# A nanobody against ribosomal protein L7ae

The surface covered by this nanobody (VHH) lay mostly on helices of the 50S ribosomal protein L7ae from Oscillospiraceae. It combined a hydrophobic patch with basic side chains around its rim and an adjoining loop. All structures and effects on binding described here came from computational prediction, not from laboratory measurement.

Target sequence: MKNSKRRWRKVNDRLLNFLGLCRRAGKMKIGCDTVIESVELKNAKLVLLANDISENTKKKVISAISGTTYEILDYSKDELSFALGKTCAVLSVEDEGFAKKLSELISNKGGTLND

Starting nanobody: QVQLVESGGGLVQAGGSLRLSCAASGLTPYISVMGWFRQAPGKEREFVAAIMSDGDTFYADSVKGRFTISRDNSKNTQYLQMNSLKPEDTAVYYCAAEYPTPGHGPKPTFYWGQGTQVTVSS

Computed backbone of the complex, before any changes:
């Protein structure tokens, strides 16, 4: 059960906070099939995957995202879903500015939740 | 419980400047992101600018170089300095704040102000 595994997150996790902003700005698509469509339409600028995504789903997504940058986040599906308020194992960022900023945050790892 | 109160809107000629303020009041736990959205007549609300608790900023392309966001964490207040205003900047500007609330459900909580009108005449 997801609820019994939840740990209180740091309030100052910059990457998760910026993902929330990206979603609220309407620049995010969530879900395997939706993300594949986002890539096929050339709208996706960055694809992000939970670290516990199933191998079958991962292969499906990666085979469809030829030429689109992707990253595997140091967050589980449950952690992303909790932070975004929606079930999320795969998401796409459909704005170049948001994608650039997220890539910088991923590379710098400052404020990323690692215990 | 959290209230966001905007001020500083008004009518200004193209090329002019305005400074918007937004104060957070009530029981305000940690506020991780503060920012501004705007809505022009007949259009959807769009992102303008955001500032994180560590001072890191991000701007929509349409305002980059003209608008500057800042925050004073000691007063839970953010500011949007708007320079070189254009008629297309005419909109209701909404202050926004986001934080993870300990003990809440699985999603972050977003708070909105009531909005302040900015009108840029040509």
């Amino acid at each position: 059960m997801k609820n019994s595994k939840r740990r209180w997150r740091k309030v100052n996790d910059r990457l998760l906070n910026f993902l929330g902003l990206c979603r609220r700005a309407g620049k995010m698509k969530i879900g395997c099939d939706t993300v594949i469509e986002s890539v096929e339409l050339k709208n996706a600028k960055l694809v992000l995957l939970a670290n516990d995504i199933s191998e079958n789903t991962k292969k499906k997504v990666i085979s469809a995202i030829s030429g689109t940058t992707y990253e595997i986040l140091d967050y589980s599906k449950d952690e992303l879903s909790f932070a975004l308020g929606k079930t999320c194992a795969v998401l796409s960022v459909e704005d170049e500015g948001f994608a650039k900023k997220l890539s910088e945050l991923i590379s710098n790892k400052g404020g990323t939740l690692n215990d | 419980q959290v209230q966001l109160v905007e001020s500083g809107g008004g009518l200004v000629q193209a090329g002019g400047s305005l400074r918007l303020s937004c104060a957070a009041s009530g029981l305000t736990p940690y506020i991780s992101v503060m920012g501004w959205f705007r809505q022009a007549p007949g259009k959807e609300r769009e992102f303008v600018a955001a500032i994180m608790s560590d001072g890191d900023t991000f701007y929509a392309d349409s305002v980059k170089g003209r608008f500057t966001i800042s925050r004073d964490n000691s007063k839970n207040t953010q500011y949007l300095q708007m320079n070189s205003l254009k008629p297309e900047d005419t909109a209701v500007y909404y202050c926004a704040a986001e934080y993870p609330t300990p003990g809440h459900g699985p999603k972050p909580t977003f708070y909105w102000g009531q909005g302040t009108q900015v009108t840029v005449s040509s």

Residues are numbered sequentially along each chain, not by an antibody scheme. At the start, the binder's framework residues Phe37 and Phe47 covered target Leu21 and Ala25. CDR2 faced target Arg14, Phe18, Phe98 and Lys101, CDR1 met Val11 and Asn17, and CDR3 reached Val11, Arg24 and Ala83. Each step was made on the best design so far and compared with it.

## 1. Asp56Gln

Asp56Gln, in CDR2, made the modelled interface deteriorate sharply. The aspartate had formed a salt bridge with target Lys101, and with glutamine no reliable binding pose was predicted. Glutamine is longer and neutral, so the lost charge pairing was a likely cause. The substitution was dropped.

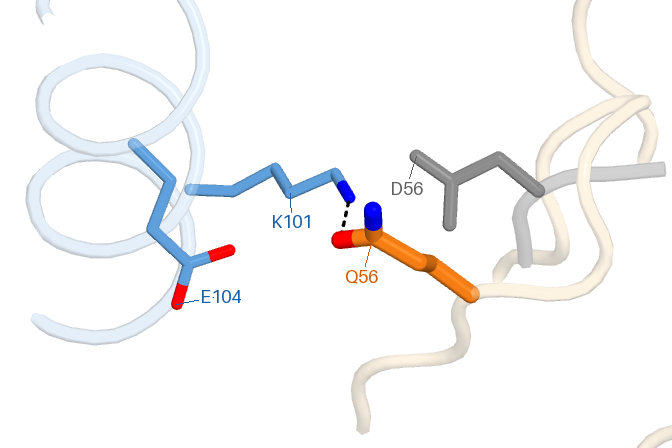
Asp56Gln near target Lys101 and Glu104, with the old side chain in gray, the new one in orange and target residues in blue. These views use one predicted model apiece and draw its polar contacts as dashes; the text follows the consensus of the predictions, so the two can differ.

## 2. Phe58Leu

With Phe58Leu in CDR2, the modelled interface deteriorated. Phenylalanine had rested against target Phe18, Gly97, Phe98 and Lys101; leucine kept all but Lys101. Binder Asp56 gained packing against that lysine, while Val33 lost target Asn17. A smaller, branched side chain probably filled the site less well than a flat ring, and Phe58 stayed.

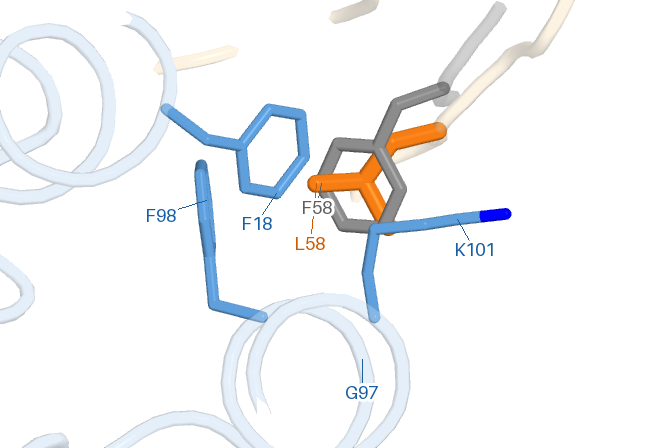
Phe58Leu beside target Phe18, Gly97, Phe98 and Lys101.

## 3. Ala50Pro

The modelled interface deteriorated when CDR2 received Ala50Pro. Alanine had only grazed target Leu21, whereas proline pressed against both Phe18 and Leu21. The added contact did not explain the result, though proline may have strained the binder's backbone. Alanine was retained.

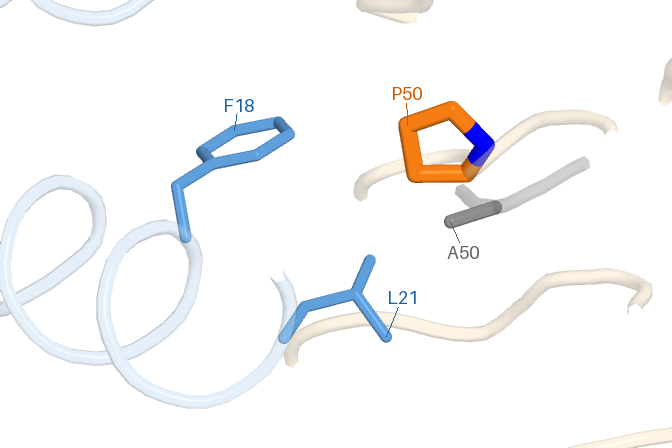
Ala50Pro beside target Phe18 and Leu21.

## 4. Phe58Tyr and Pro108Asp

Phe58Tyr in CDR2 and Pro108Asp in CDR3 together caused the modelled interface to deteriorate. Tyrosine held target Phe18 and Lys101 but lost Gly97 and Phe98, and aspartate gave up proline's contact with target Ala83. Elsewhere, binder Pro102 gained target Val11, and Phe47 lost target Leu21. Both substitutions brought polar groups to nonpolar surfaces, so either could have been responsible. Neither was kept.

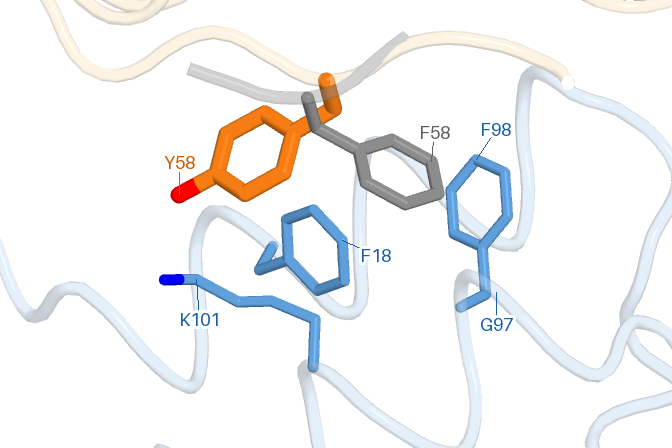
Phe58Tyr with target Phe18, Gly97, Phe98 and Lys101.

## 5. Met52Phe and Pro108Ser

Combining Met52Phe in CDR2 with Pro108Ser in CDR3 improved the modelled interface. Phenylalanine lay against target Arg14 and Phe18, as methionine had, while serine only brushed the Ala83 that proline had covered. An aromatic ring may suit arginine and phenylalanine neighbours, and serine may have relaxed the loop, but their effects could not be separated. Both were carried forward.

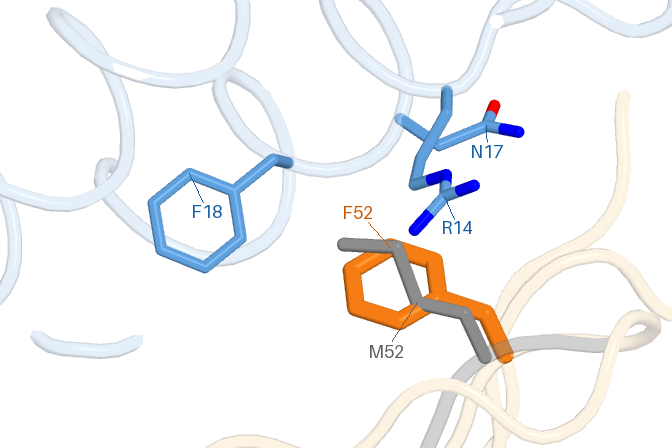
Met52Phe among target Arg14, Asn17 and Phe18.

## 6. Val33Tyr and Phe58Leu

The modelled interface deteriorated severely with Val33Tyr in CDR1 plus Phe58Leu. Valine had lightly touched target Asn17, and Phe58 had occupied its site by target Phe18 and Phe98. The variant had no dependable pose. Leu58 alone had been less damaging on the starting design, suggesting that the bulky tyrosine added to the harm. The pair was discarded.

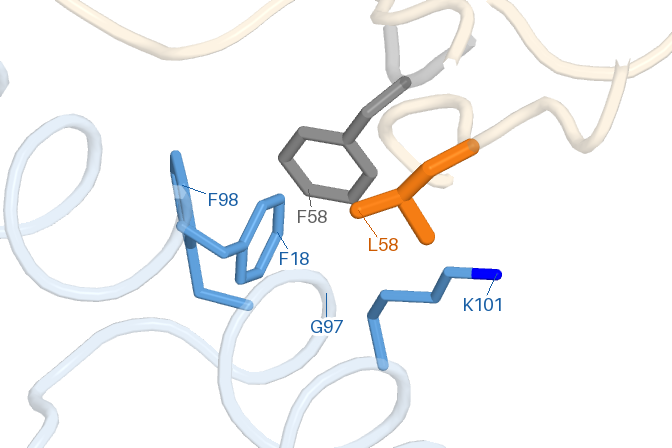
Phe58Leu against target Phe18, Gly97, Phe98 and Lys101.

## 7. Pro102Phe

Pro102Phe, in CDR3, left the modelled interface about as good as before. Proline had made no consistent contact, and phenylalanine reached target Lys10. Leaning on a flexible lysine in a loop probably offered little, and the substitution was not adopted.

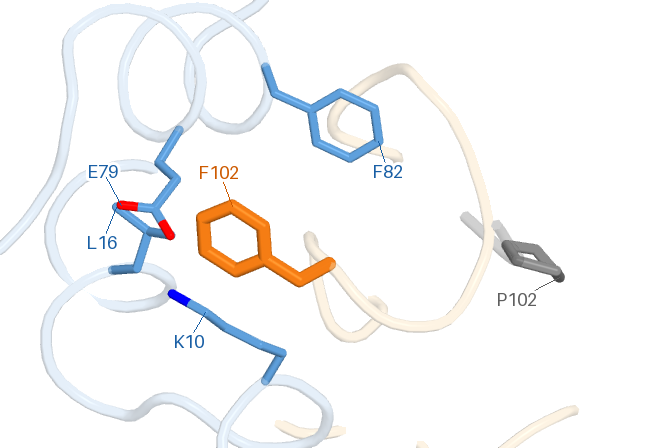
Pro102Phe with target Lys10, Leu16, Glu79 and Phe82, the old binder overlaid on the new pose.

## 8. Phe52Tyr

After Phe52Tyr in CDR2, the modelled interface deteriorated. Both rings sat against target Arg14 and Phe18, so the contacts gave no explanation. The added hydroxyl may have been partly buried without a hydrogen-bond partner. Phe52 remained.

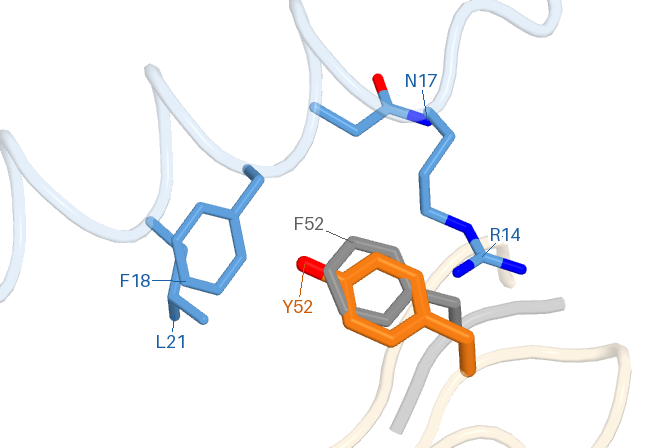
Phe52Tyr near target Arg14, Asn17, Phe18 and Leu21.

## 9. Thr57Ser and Glu98Thr

Thr57Ser in CDR2, paired with Glu98Thr in CDR3, made the modelled interface deteriorate markedly. Serine skimmed target Lys101 just as threonine had. Glutamate had lightly touched target Asn17, Gly20 and Leu21, but the shorter Thr98 reached only Asn17, and the pose shifted. Losing glutamate's reach or charge was a plausible cause, although Ser57 could not be ruled out. Both were dropped.

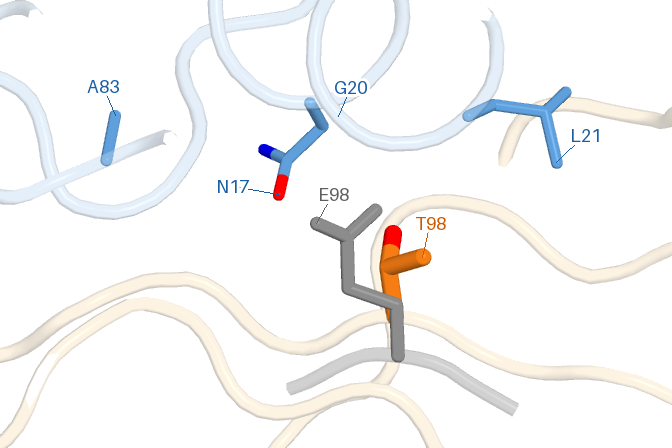
Glu98Thr with target Asn17, Gly20, Leu21 and Ala83.

## 10. Gly105Asp

The modelled interface was essentially no better or worse with Gly105Asp in CDR3. Glycine had grazed target Phe82, while aspartate found no lasting partner. The pose shifted, and binder Glu98 settled against target Gly20. The new charge probably faced solvent, and glycine was kept.

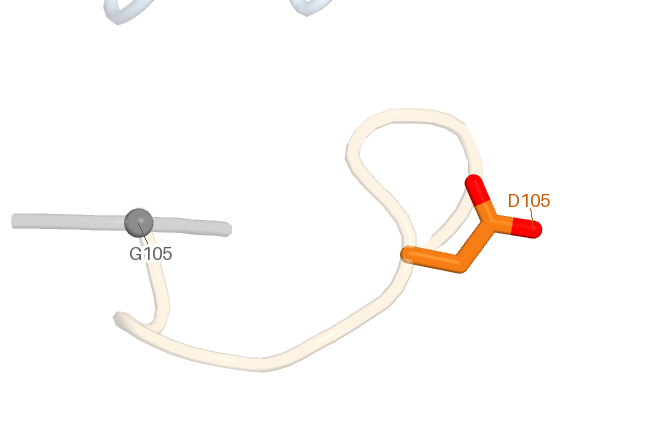
Gly105Asp, with the old binder overlaid on the new pose and no target residue close enough to draw.

## 11. Lys107Val

Lys107Val, in CDR3, improved the modelled interface. Lysine had made only glancing contact with target Phe82. Valine nestled against target Gly20, Ala83 and Leu84, and its backbone formed a hydrogen bond with that of Ala83. A compact hydrophobic side chain seemed to suit this nonpolar patch, and removing a positive charge near a basic surface may also have helped. Val107 joined the best design so far.

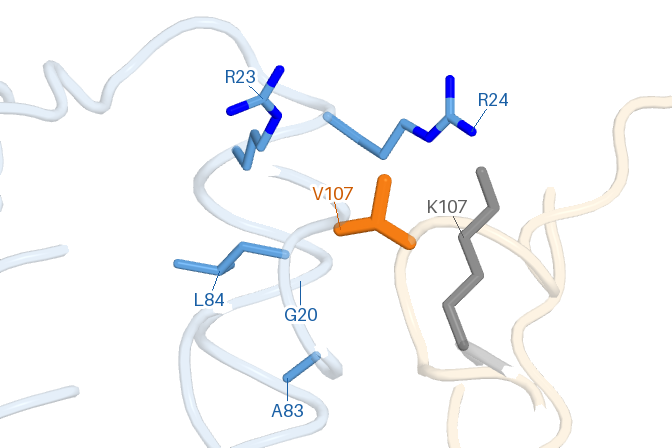
Lys107Val with target Gly20, Arg23, Arg24, Ala83 and Leu84, the old binder overlaid on the new pose.

## 12. Tyr30Gly and Phe58Asn

With Tyr30Gly in CDR1 and Phe58Asn, the modelled interface deteriorated drastically. Tyr30 had lain against target Val11 and hydrogen-bonded to Asn12, while Phe58 had covered the site around target Phe18 and Phe98. No convincing pose remained. Removing both rings presumably cost too much buried surface, though the share of each was unknown. Neither substitution was retained.

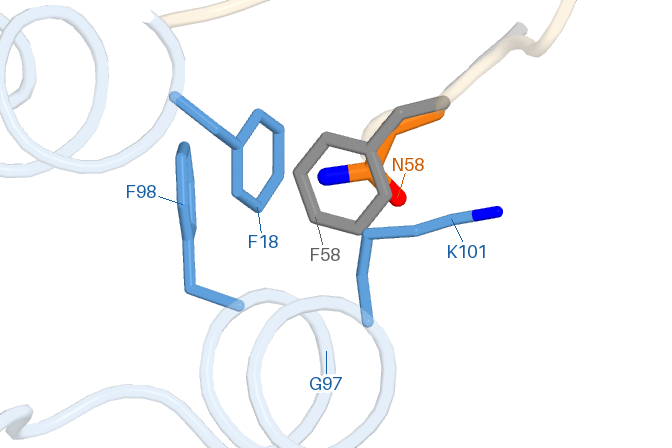
Phe58Asn by target Phe18, Gly97, Phe98 and Lys101.

## 13. Asp56Gly and Glu98Thr

Asp56Gly together with Glu98Thr brought a steep deterioration of the modelled interface. In the best design so far, Asp56 formed salt bridges with target Arg14 and Lys101, and Glu98 brushed target Asn17, Gly20 and Leu21. The variant could not be placed with confidence. This fitted step 1 in suggesting a need for acid at position 56, but Thr98 had also been part of a poor variant. Both acidic residues stayed.

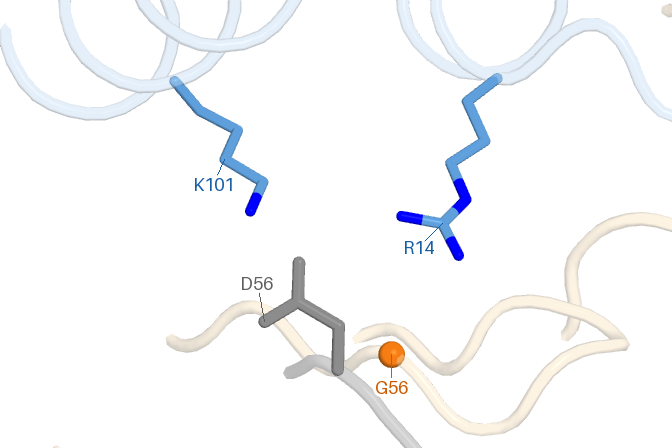
Asp56Gly near target Arg14 and Lys101.

## 14. Pro29Glu

Pro29Glu, in CDR1, made no appreciable difference to the modelled interface. Neither side chain held a steady contact with the target. Binder Tyr30 gained target Trp8, while Val107 lost its backbone hydrogen bond to target Ala83, changes that may have offset each other. Proline was left in place.

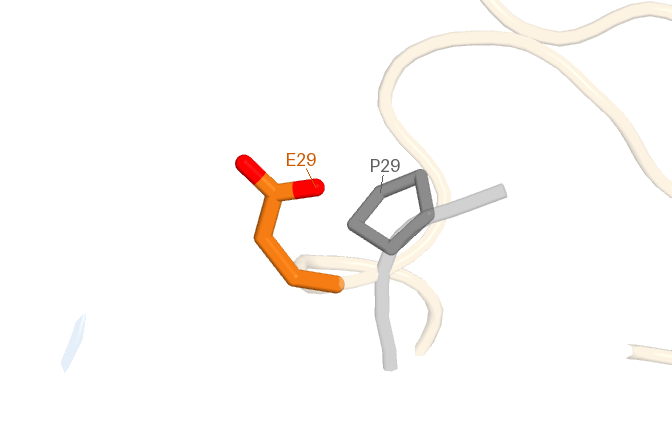
Pro29Glu, with no target residue near enough to draw.

## 15. Ser32Ala and Phe58Tyr

The modelled interface deteriorated greatly under Ser32Ala in CDR1 and Phe58Tyr. Serine had grazed target Val11 and Asn17; alanine grazed only Asn17. Tyrosine kept target Phe18 and hydrogen-bonded to the backbone of Phe98, but no longer packed against Gly97, Phe98 or Lys101. The pose shifted, and binder Val107 lost its hold on target Ala83. The hydroxyl may have displaced the ring, although Ala32 could have contributed. Both were discarded.

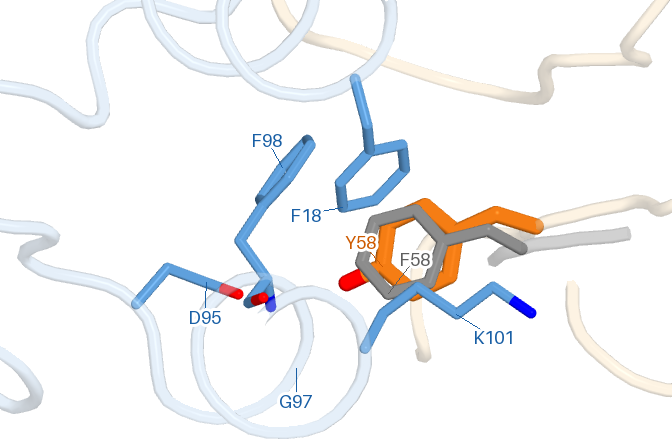
Phe58Tyr among target Phe18, Asp95, Gly97, Phe98 and Lys101.

## 16. Ala50Asp

Ala50Asp caused the modelled interface to deteriorate severely. Alanine had sat at the edge of target Leu21, and aspartate yielded no trustworthy pose. Burying a charge beside the hydrophobic patch was probably costly. Together with the proline result, this suggested a need for something small and nonpolar that leaves the backbone unstrained. Ala50 stayed.

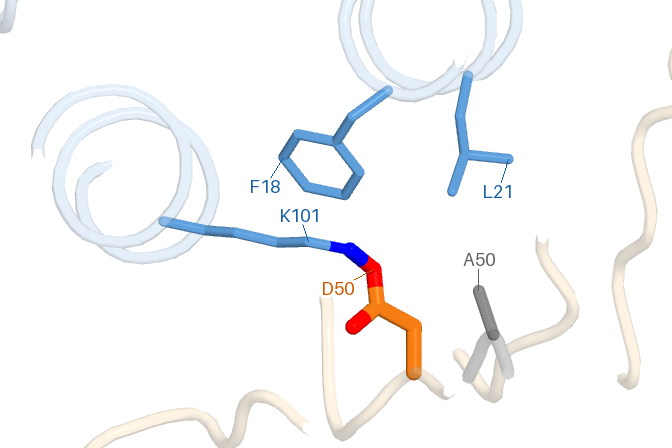
Ala50Asp near target Phe18, Leu21 and Lys101.

## 17. Val33Met and His104Phe

Val33Met in CDR1 and His104Phe in CDR3 left the modelled interface roughly level. Methionine exchanged valine's contact with target Asn17 for one with Leu21, and phenylalanine skimmed target Phe82 as histidine had. The pair appeared to trade contacts without adding much, and was not carried forward.

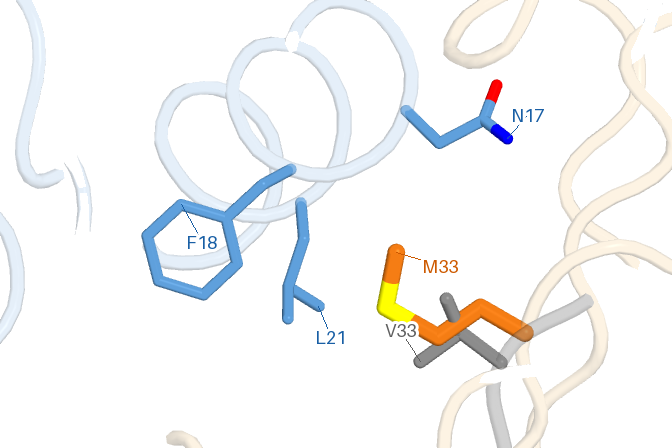
Val33Met beside target Asn17, Phe18 and Leu21.

## 18. Phe58Asn and His104Arg

When Phe58Asn was combined with His104Arg, the modelled interface deteriorated sharply. Phe58 had packed against target Phe18, Gly97, Phe98 and Lys101, whereas His104 had scarcely met target Phe82. As in step 12, no reliable pose emerged. The shared Asn58 was the likelier cause, being small and polar in a hydrophobic site, but it was never tried alone. The pair was dropped.

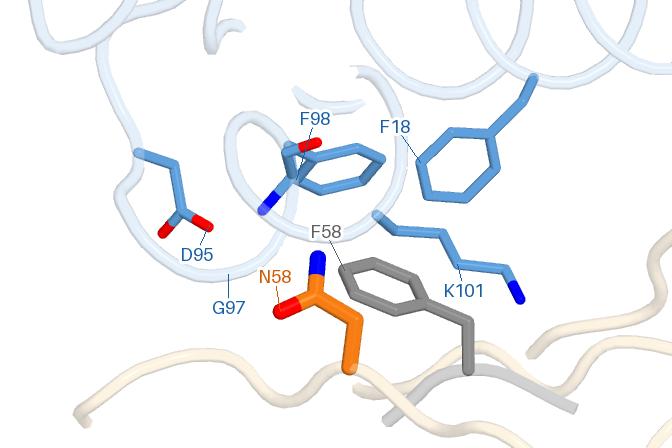
Phe58Asn with target Phe18, Asp95, Gly97, Phe98 and Lys101.

## 19. Pro100Met and Ser108Ile

With Pro100Met and Ser108Ile, both in CDR3, the modelled interface improved. Methionine kept proline's contact with target Val11 and added Leu16. Serine had lacked a steady partner, but isoleucine packed against target Leu16, Gly20 and Ala83 and formed a backbone hydrogen bond with Ala83, taking over from binder Val107, which lost its Ala83 contacts.

The pose shifted, and CDR3 engaged the target's N-terminal loop: Pro102 met Val11, Gly103 made a backbone hydrogen bond with Arg9, and His104 lay against Arg6. The larger hydrophobic side chains probably seated CDR3 around target Leu16, though neither could be credited alone. Both were kept.

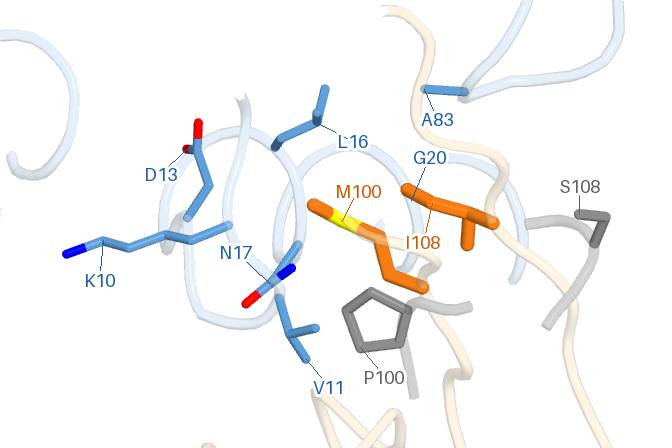
Ser108Ile and Pro100Met with target Lys10, Val11, Asp13, Leu16, Asn17, Gly20 and Ala83.

## The final design

The best design overall carried Met52Phe, Pro100Met, Lys107Val and Pro108Ile, the last reached by way of serine. Its modelled interface was greatly improved over the start and was predicted with confidence.

Final nanobody: QVQLVESGGGLVQAGGSLRLSCAASGLTPYISVMGWFRQAPGKEREFVAAIFSDGDTFYADSVKGRFTISRDNSKNTQYLQMNSLKPEDTAVYYCAAEYMTPGHGPVITFYWGQGTQVTVSS

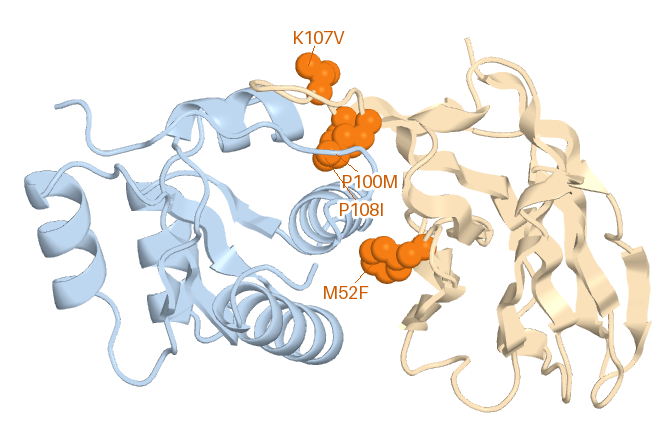
The final complex, with the target in pale blue, the binder in pale orange and side chains that differ from the start as orange spheres.

## What this target wants from a binder

The predictions favored aromatic cover for the target's hydrophobic patch. Binder Phe58 lay against Phe18, Gly97, Phe98 and Lys101, and every variant replacing it fared worse. Phe52 was preferred to tyrosine beside target Arg14 and Phe18. Binder Phe37, Phe47 and Phe110, never varied, covered target Leu21 and its neighbours.

At the basic rim, the predictions favored acidic partners, above all binder Asp56 for target Arg14 and Lys101, with the untested Asp54 also pairing with Arg14. Binder Glu98, which finally hydrogen-bonded to the backbone of target Leu21, appeared worth keeping, although it was only changed in pairs.

In CDR3, the models favored hydrophobic side chains at positions 100, 107 and 108, directed at target Val11, Leu16, Gly20 and Ala83, along with backbone hydrogen bonds to Ala83 and the N-terminal loop. Substitutions tried at binder positions 29, 102 and 105 made little difference. The changes to avoid, by these predictions, were removing the charge at 56, placing proline or aspartate at 50, adding a hydroxyl at 52, and putting leucine or a polar side chain at 58.